# Shaping a minibinder for an HTH tetR-type domain-containing protein

The target is an HTH tetR-type domain-containing protein: MTDTKTKIAAGLERAFAARGFAEPSVEDLRDAAGVSLRTLYKYTPSRADMVVAALEHRHGRYLAHLFEDLPETQQAVLDALFERVGDWMAAEAAHGCLFHGAVAAEPGSEGLRELLTRHKAEVARRAAAATGLDGREIELLVILEGLTQTWSLHRDAAVTSAKRLGHGLRMNGAA

The starting binder is: SLISEEQFAAMSNAQKAEFFSRNPRAKRAMKRRDRDKLLESLMRVLIATDEPDDEDVLRAFFA

The predicted pose of the binder on its target:
């Protein structure tokens, strides 16, 4: 139990999601985390550590958002996952995927690229398992990433298109 | 000018505050990234030495 660690990560996530990774000052991040500067640096000793903490918190939130309380059939799960991605983009990701944003802000960071890779792989793995598409993780990820990237342009139509592509993926595997 | 973390850690909080006060123009002219790295080093020292009253040092740093 580290209520302090979770509080810090949640505040940092909100600040970075709203303002990007370069704009907030360390004082802004302290205020967002709701702790003293000493406590902030005790838990996240560098700005890079603050970014990782925020992203790890967001990863857990995203997995819960997508995969809690799933419908009973694999087809309904697939449709629900695409709908939930759309809901996330509307409520939480006004500037796009925060993980891609972090890597774009620090392209030389192997740590952030690894975190992005692990995040997307875990999403794809769980999506494949929940929809009966084991072995098709990369195809599912392409659809999920396409939906994420295009949602700001096409909103519900991007969700509808993702469902259509996902249905085709299932029918090819089933037929 | 930079000093070692060992030299900095040996300084009192009053000496640390004076260190940051000596060159306020140069400190304010630092790019944010460099200032953030200096702050990270400062906080590492303050946490490691566990000194309870670091308000003057932080005030001087952020001035």

Every structure here, and every verdict on whether a mutation strengthens, weakens or maintains binding, is computed rather than measured.

## Along binder helix 3

Q: What does the mutation E40M do to the starting design?

A: The candidate comes out far behind in the prediction. Binder E40, in helix 3, rests against target S46 and hydrogen-bonds to the backbone of target R47. With methionine, the binder has no reliable placement, plausibly because this side chain cannot replace the carboxylate's hydrogen bond.

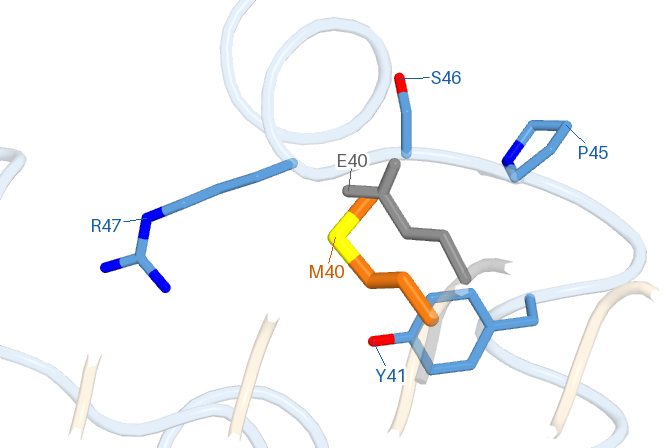
Binder E40M near target Y41, P45, S46 and R47, with the old side chain gray, the new one orange and target residues blue. These views use one predicted model apiece and draw its polar contacts as dashes; the text follows the consensus of the predictions, so the two can differ.

Q: How does S41K, one residue further along, compare?

A: It is inferior by the score, so the start remains the current lead. Binder S41 has no lasting contact with the target, yet lysine leaves the docking uncertain. The contacts do not explain why.

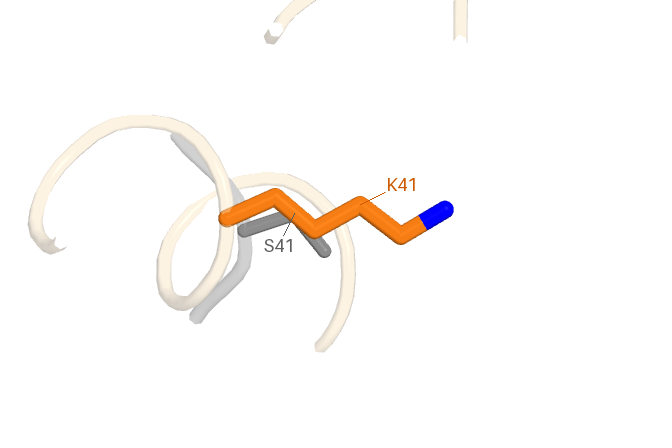
Binder S41K, with no target residue near enough to draw.

Q: What if helix 3 takes R35N and L46Q together?

A: The pair is predicted to destabilize the complex greatly. Binder R35 only grazes target E27, while binder L46 hydrogen-bonds through its backbone to target R38. Glutamine could in principle keep that bond, but the candidate has no dependable pose, and neither mutation can be singled out.

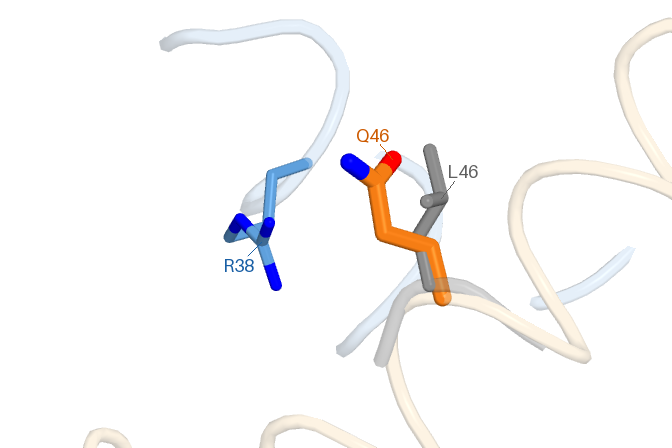
Binder L46Q beside target R38.

## The salt bridges and binder helix 4

Q: What comes of lengthening two acidic side chains with D36E and D54E?

A: This candidate is far superior by the score and becomes the current lead. In helix 3, binder E36 keeps the salt bridge to target R47. In helix 4, binder E54 keeps the bridge to target R38 and now packs against it too. Elsewhere, binder E40 gains contact with target Y41, and binder L39 loses target V26. Glutamate's extra methylene may let the charges meet more comfortably, though each mutation's share is unknown.

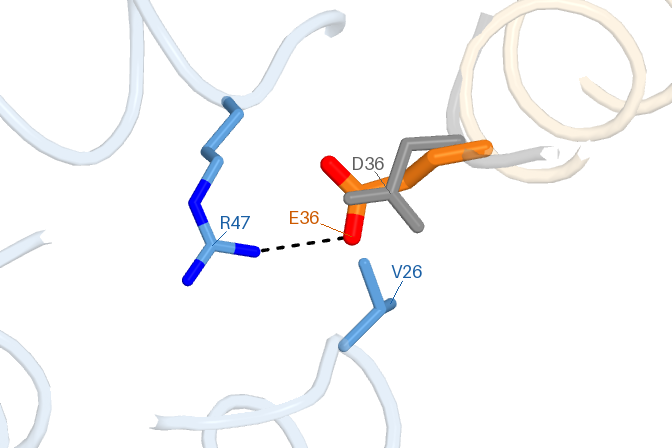
Binder D36E with target V26 and R47.

Q: How does the current lead respond to F62R in helix 4?

A: The prediction puts the candidate far behind. Binder F62 lies against target E27 and L37. Arginine gives up both contacts and brings a positive charge close to target R30, while binder M43 also loses target L37. Charge repulsion and lost nonpolar packing probably both contribute.

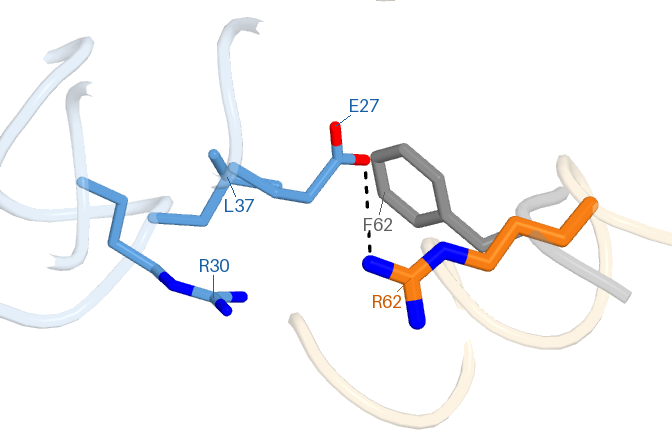
Binder F62R among target E27, R30 and L37.

## Binder helix 3 and its neighbours

Q: And K31S, in the loop just before helix 3?

A: It comes out ahead in the prediction and joins D36E and D54E in the current lead. Neither lysine nor serine steadily touches the target, but binder E36 now packs against its partner, target R47. The loop may influence how the helix sits, although the contacts establish no cause.

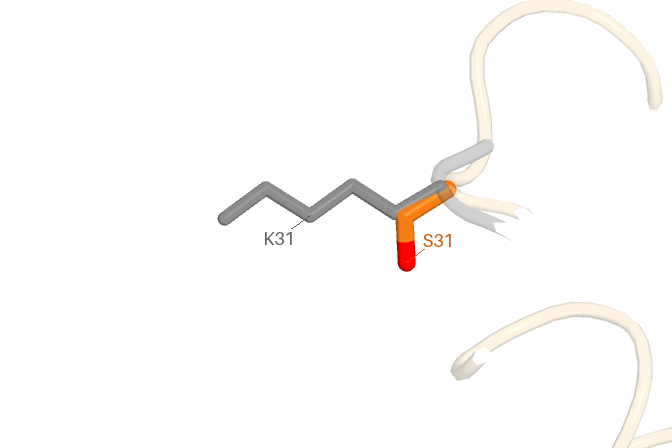
Binder K31S, with no target residue within drawing range.

Q: What happens when I47W in helix 3 is paired with E54M in helix 4?

A: A large destabilization is predicted. Binder I47 fits against target R38, Y41 and K42. Tryptophan adds a hydrogen bond to that arginine's backbone but loses the tyrosine, and methionine at binder position 54 forfeits the salt bridge to target R38. Binder L58 also leaves target L37, while binder E36 trades packing on target R47 for a hydrogen bond to the backbone of target V26. The new bonds apparently cannot offset the losses.

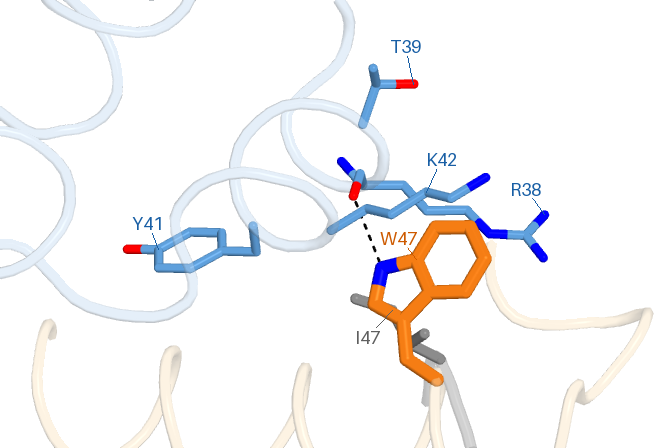
Binder I47W with target R38, T39, Y41 and K42.

Q: Where do L58A and F62P, both in helix 4, leave the design?

A: It is far inferior by the score. Binder L58 and F62 both cover target L37, with F62 also reaching target E27, and neither replacement holds a contact. Binder M43 loses target L37 as well, and binder E54 loses its salt bridge. Alanine is short and proline disfavors helices, so helix 4 may no longer sit snugly.

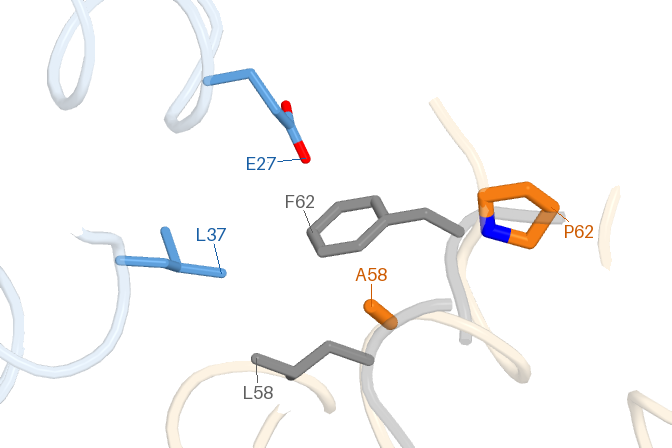
Binder F62P and L58A near target E27 and L37.

Q: What is the combined effect of F8L, P24S, R25A and I47L?

A: They are predicted to stabilize the complex, and all four enter the current lead. Binder position 8 in helix 1 and positions 24 and 25 in helix 2 make no persistent target contact before or after. Binder L47 meets target R38, Y41 and K42 just as isoleucine does, while binder E40 loses target Y41. These contacts leave the gain unexplained.

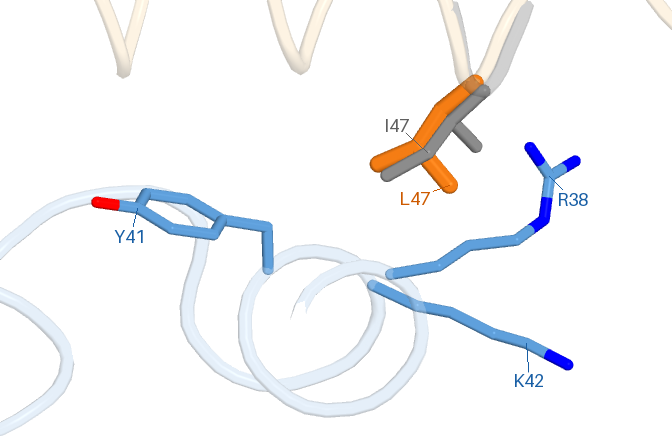
Binder I47L against target R38, Y41 and K42.

## The contact face of binder helix 3

Q: Suppose helix 3 receives E36D, M43L, L46K and L47M. What follows?

A: The candidate falls far behind in the prediction. In the current lead, binder E36 touches target V26 and pairs with target R47, binder M43 and L47 together span target L37, R38, Y41 and K42, and binder L46 brushes target R38. No trustworthy arrangement emerges after the mutations. Reshaped packing, a shorter acid or a lysine near the target's arginine could each be responsible.

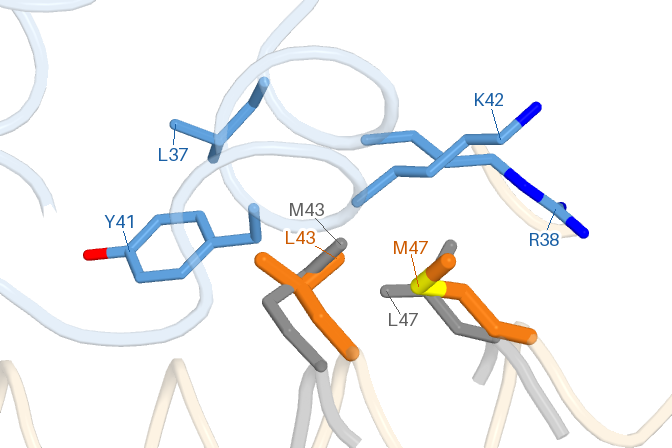
Binder M43L and L47M with target L37, R38, Y41 and K42.

Q: How do R32W and L39V fare in the same helix?

A: By the score, they are inferior to the current lead. Binder R32 hydrogen-bonds to the backbone of target A22 and E23, whereas tryptophan only skims target A22 and R47. Binder V39 keeps leucine's contacts with target V26 and Y41, though binder E36 loses target V26. The missing hydrogen bonds are a likely cause, but valine may contribute.

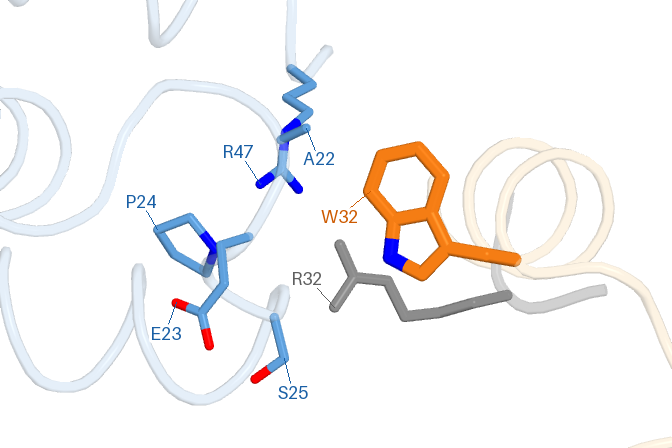
Binder R32W near target A22, E23, P24, S25 and R47.

Q: What about E36D, E40H, L46W and L47Y?

A: This set is predicted to be strongly destabilizing. It alters both binder acids that engage target R47, and puts large rings in place of two leucines near target R38. The pose becomes too uncertain to read new contacts. Crowding and disrupted polar bonds are both reasonable guesses.

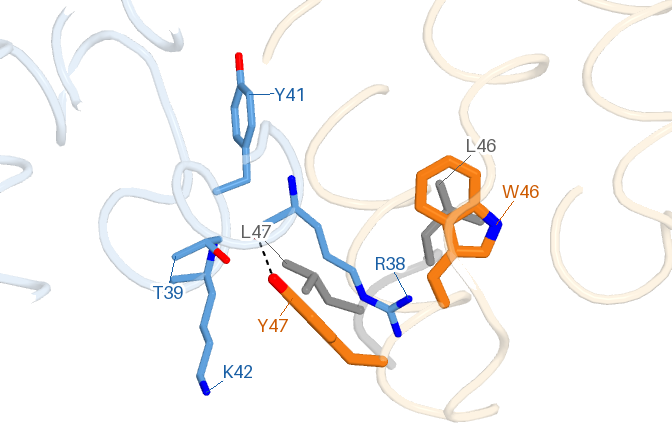
Binder L47Y and L46W with target R38, T39, Y41 and K42.

## Around the ends of binder helix 3

Q: What do R35K in helix 3 and T49N in the following loop bring?

A: The candidate is about level by the score, and neither mutation is kept. Binder position 35 has no steady partner with either side chain. Binder T49 scarcely reaches target R38, while N49 forms a hydrogen bond to it through the binder's backbone. An added bond need not improve predicted binding.

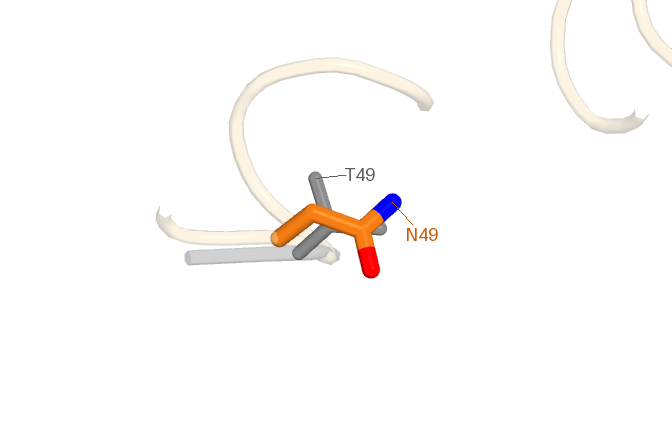
Binder T49N, shown without target residues.

Q: How does a candidate with K16I, S24P, L47I and D53G rank?

A: It roughly ties in the prediction, so the current lead stands. Binder positions 16 and 24 in helix 2 and loop position 53 remain without stable target contacts. Binder I47 keeps leucine's packing on target R38, Y41 and K42, and binder E40 regains target Y41. Either branched side chain seems to suit this patch.

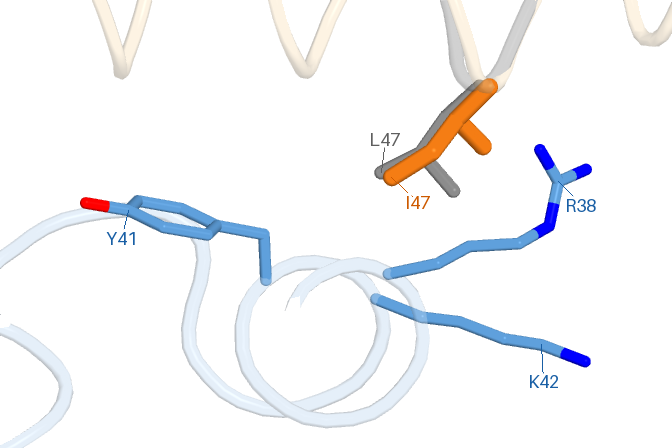
Binder L47I beside target R38, Y41 and K42.

Q: What results from A14K in helix 2 with R32K in helix 3?

A: Predicted stability is essentially unchanged, and the pair is not adopted. Binder position 14 holds no target contact either way. Binder K32 preserves the hydrogen bonds to the backbone of target A22 and E23, suggesting that either basic donor serves. It also avoids arginine's closeness to the like-charged target R47, with no evident benefit.

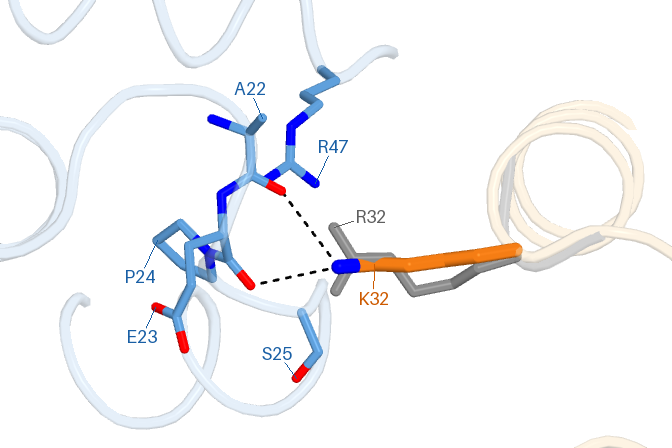
Binder R32K with target A22, E23, P24, S25 and R47.

Q: Where does the combination of R32M, E36W, L46Y and L47Y land?

A: It lands far behind in the prediction. Methionine lacks the donor groups that binder R32 offers the target backbone, and tryptophan cannot form binder E36's salt bridge to target R47. The tyrosines add bulk where leucines lie near target R38. With no convincing docked structure, these possible causes cannot be separated.

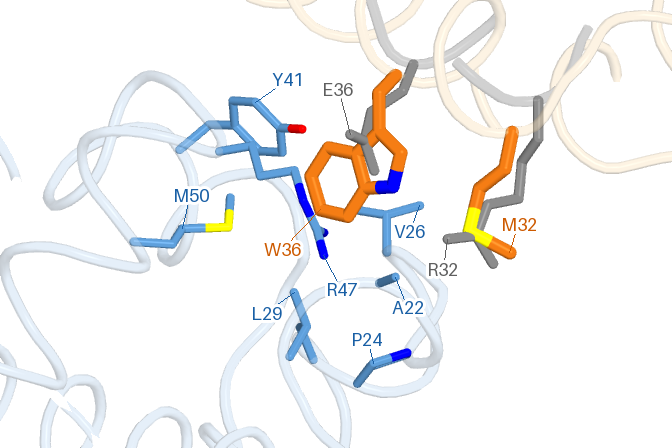
Binder E36W and R32M among target A22, P24, V26, L29, Y41, R47 and M50.

Q: And if R32K is combined with L47I?

A: The score is much the same, and the current lead is retained. Binder K32 still bonds to the backbone of target A22 and E23, binder I47 still meets target R38, Y41 and K42, and binder E40 picks up target Y41. Both positions appear to accept a close chemical relative.

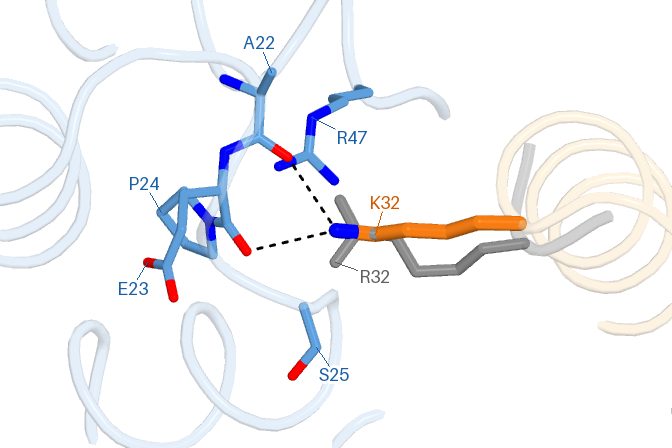
Binder R32K beside target A22, E23, P24, S25 and R47.

## The surfaces around target L37 and R47

Q: What does F62I do on its own in helix 4?

A: It is predicted to destabilize the complex. Isoleucine loses phenylalanine's contacts with target E27 and L37, and binder M43 and L58 both lose target L37 too. Being hydrophobic seems insufficient here: the ring's reach and flat shape may hold this cluster together.

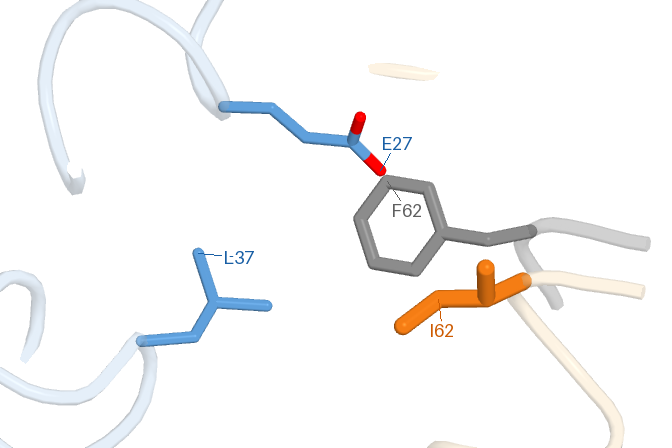
Binder F62I near target E27 and L37.

Q: How do R32K, E40L, L47N and F62R perform together?

A: The candidate is greatly inferior by the score. It removes the binder carboxylate that bonds to target R47's backbone, the leucine against target R38, Y41 and K42, and the ring on target L37. Its placement is unresolved. F62R alone is very costly in an earlier candidate, so it probably contributes here.

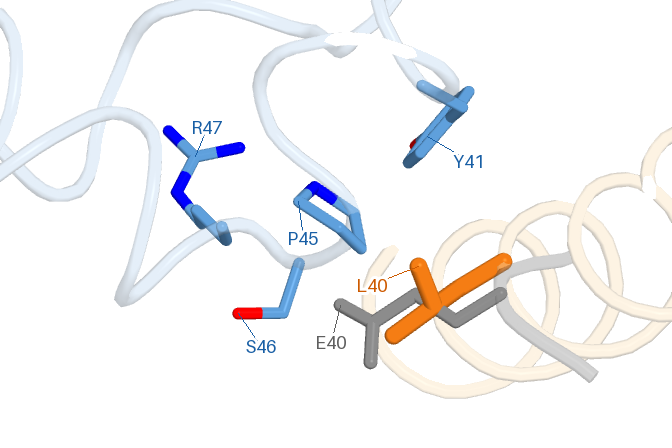
Binder E40L with target Y41, P45, S46 and R47.

## The whole interface

The best design overall carries F8L, P24S, R25A, K31S, D36E, I47L and D54E. It comes out far ahead of the start in the prediction, with a confidently modelled interface.

Its sequence is: SLISEEQLAAMSNAQKAEFFSRNSAAKRAMSRRDREKLLESLMRVLLATDEPDEEDVLRAFFA

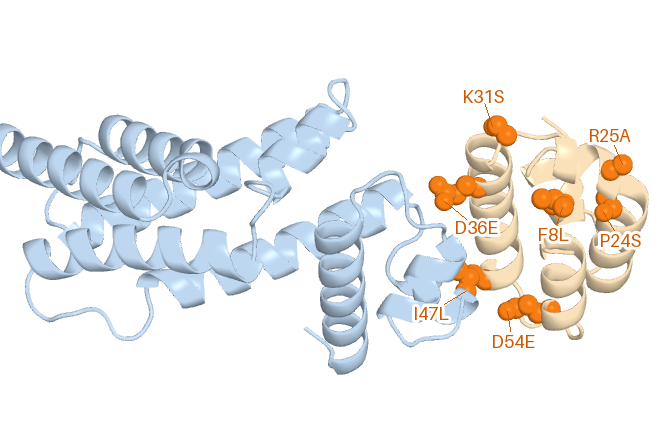
The final complex, with the target pale blue, the binder pale orange and side chains that differ from the start as orange spheres.

The predictions favor a nonpolar face on binder helices 3 and 4. Binder L39 and M43 lie against target Y41, joined by leucine or isoleucine at position 47, while binder M43, L58 and F62 gather around target L37. The evidence is most direct for phenylalanine at 62, which outperforms both isoleucine and arginine as single mutations.

Around this face, the predictions favor well-matched polar groups. Glutamates at binder positions 36 and 54, preferred as a pair over aspartates, bridge to target R47 and R38 respectively. Binder E40 bonds to the backbone of target R47, and arginine or lysine at binder position 32 bonds to that of target A22 and E23. Outside the contacts, serine is preferred to lysine at binder positions 31 and 41.

The predictions argue against methionine at binder position 40 and against giving up the ring at 62, especially for a positive charge near target R30. Aromatic residues at binder positions 32, 46 or 47 and loss of the acids at 36 or 54 also look unfavorable, although that evidence comes only from combined mutations.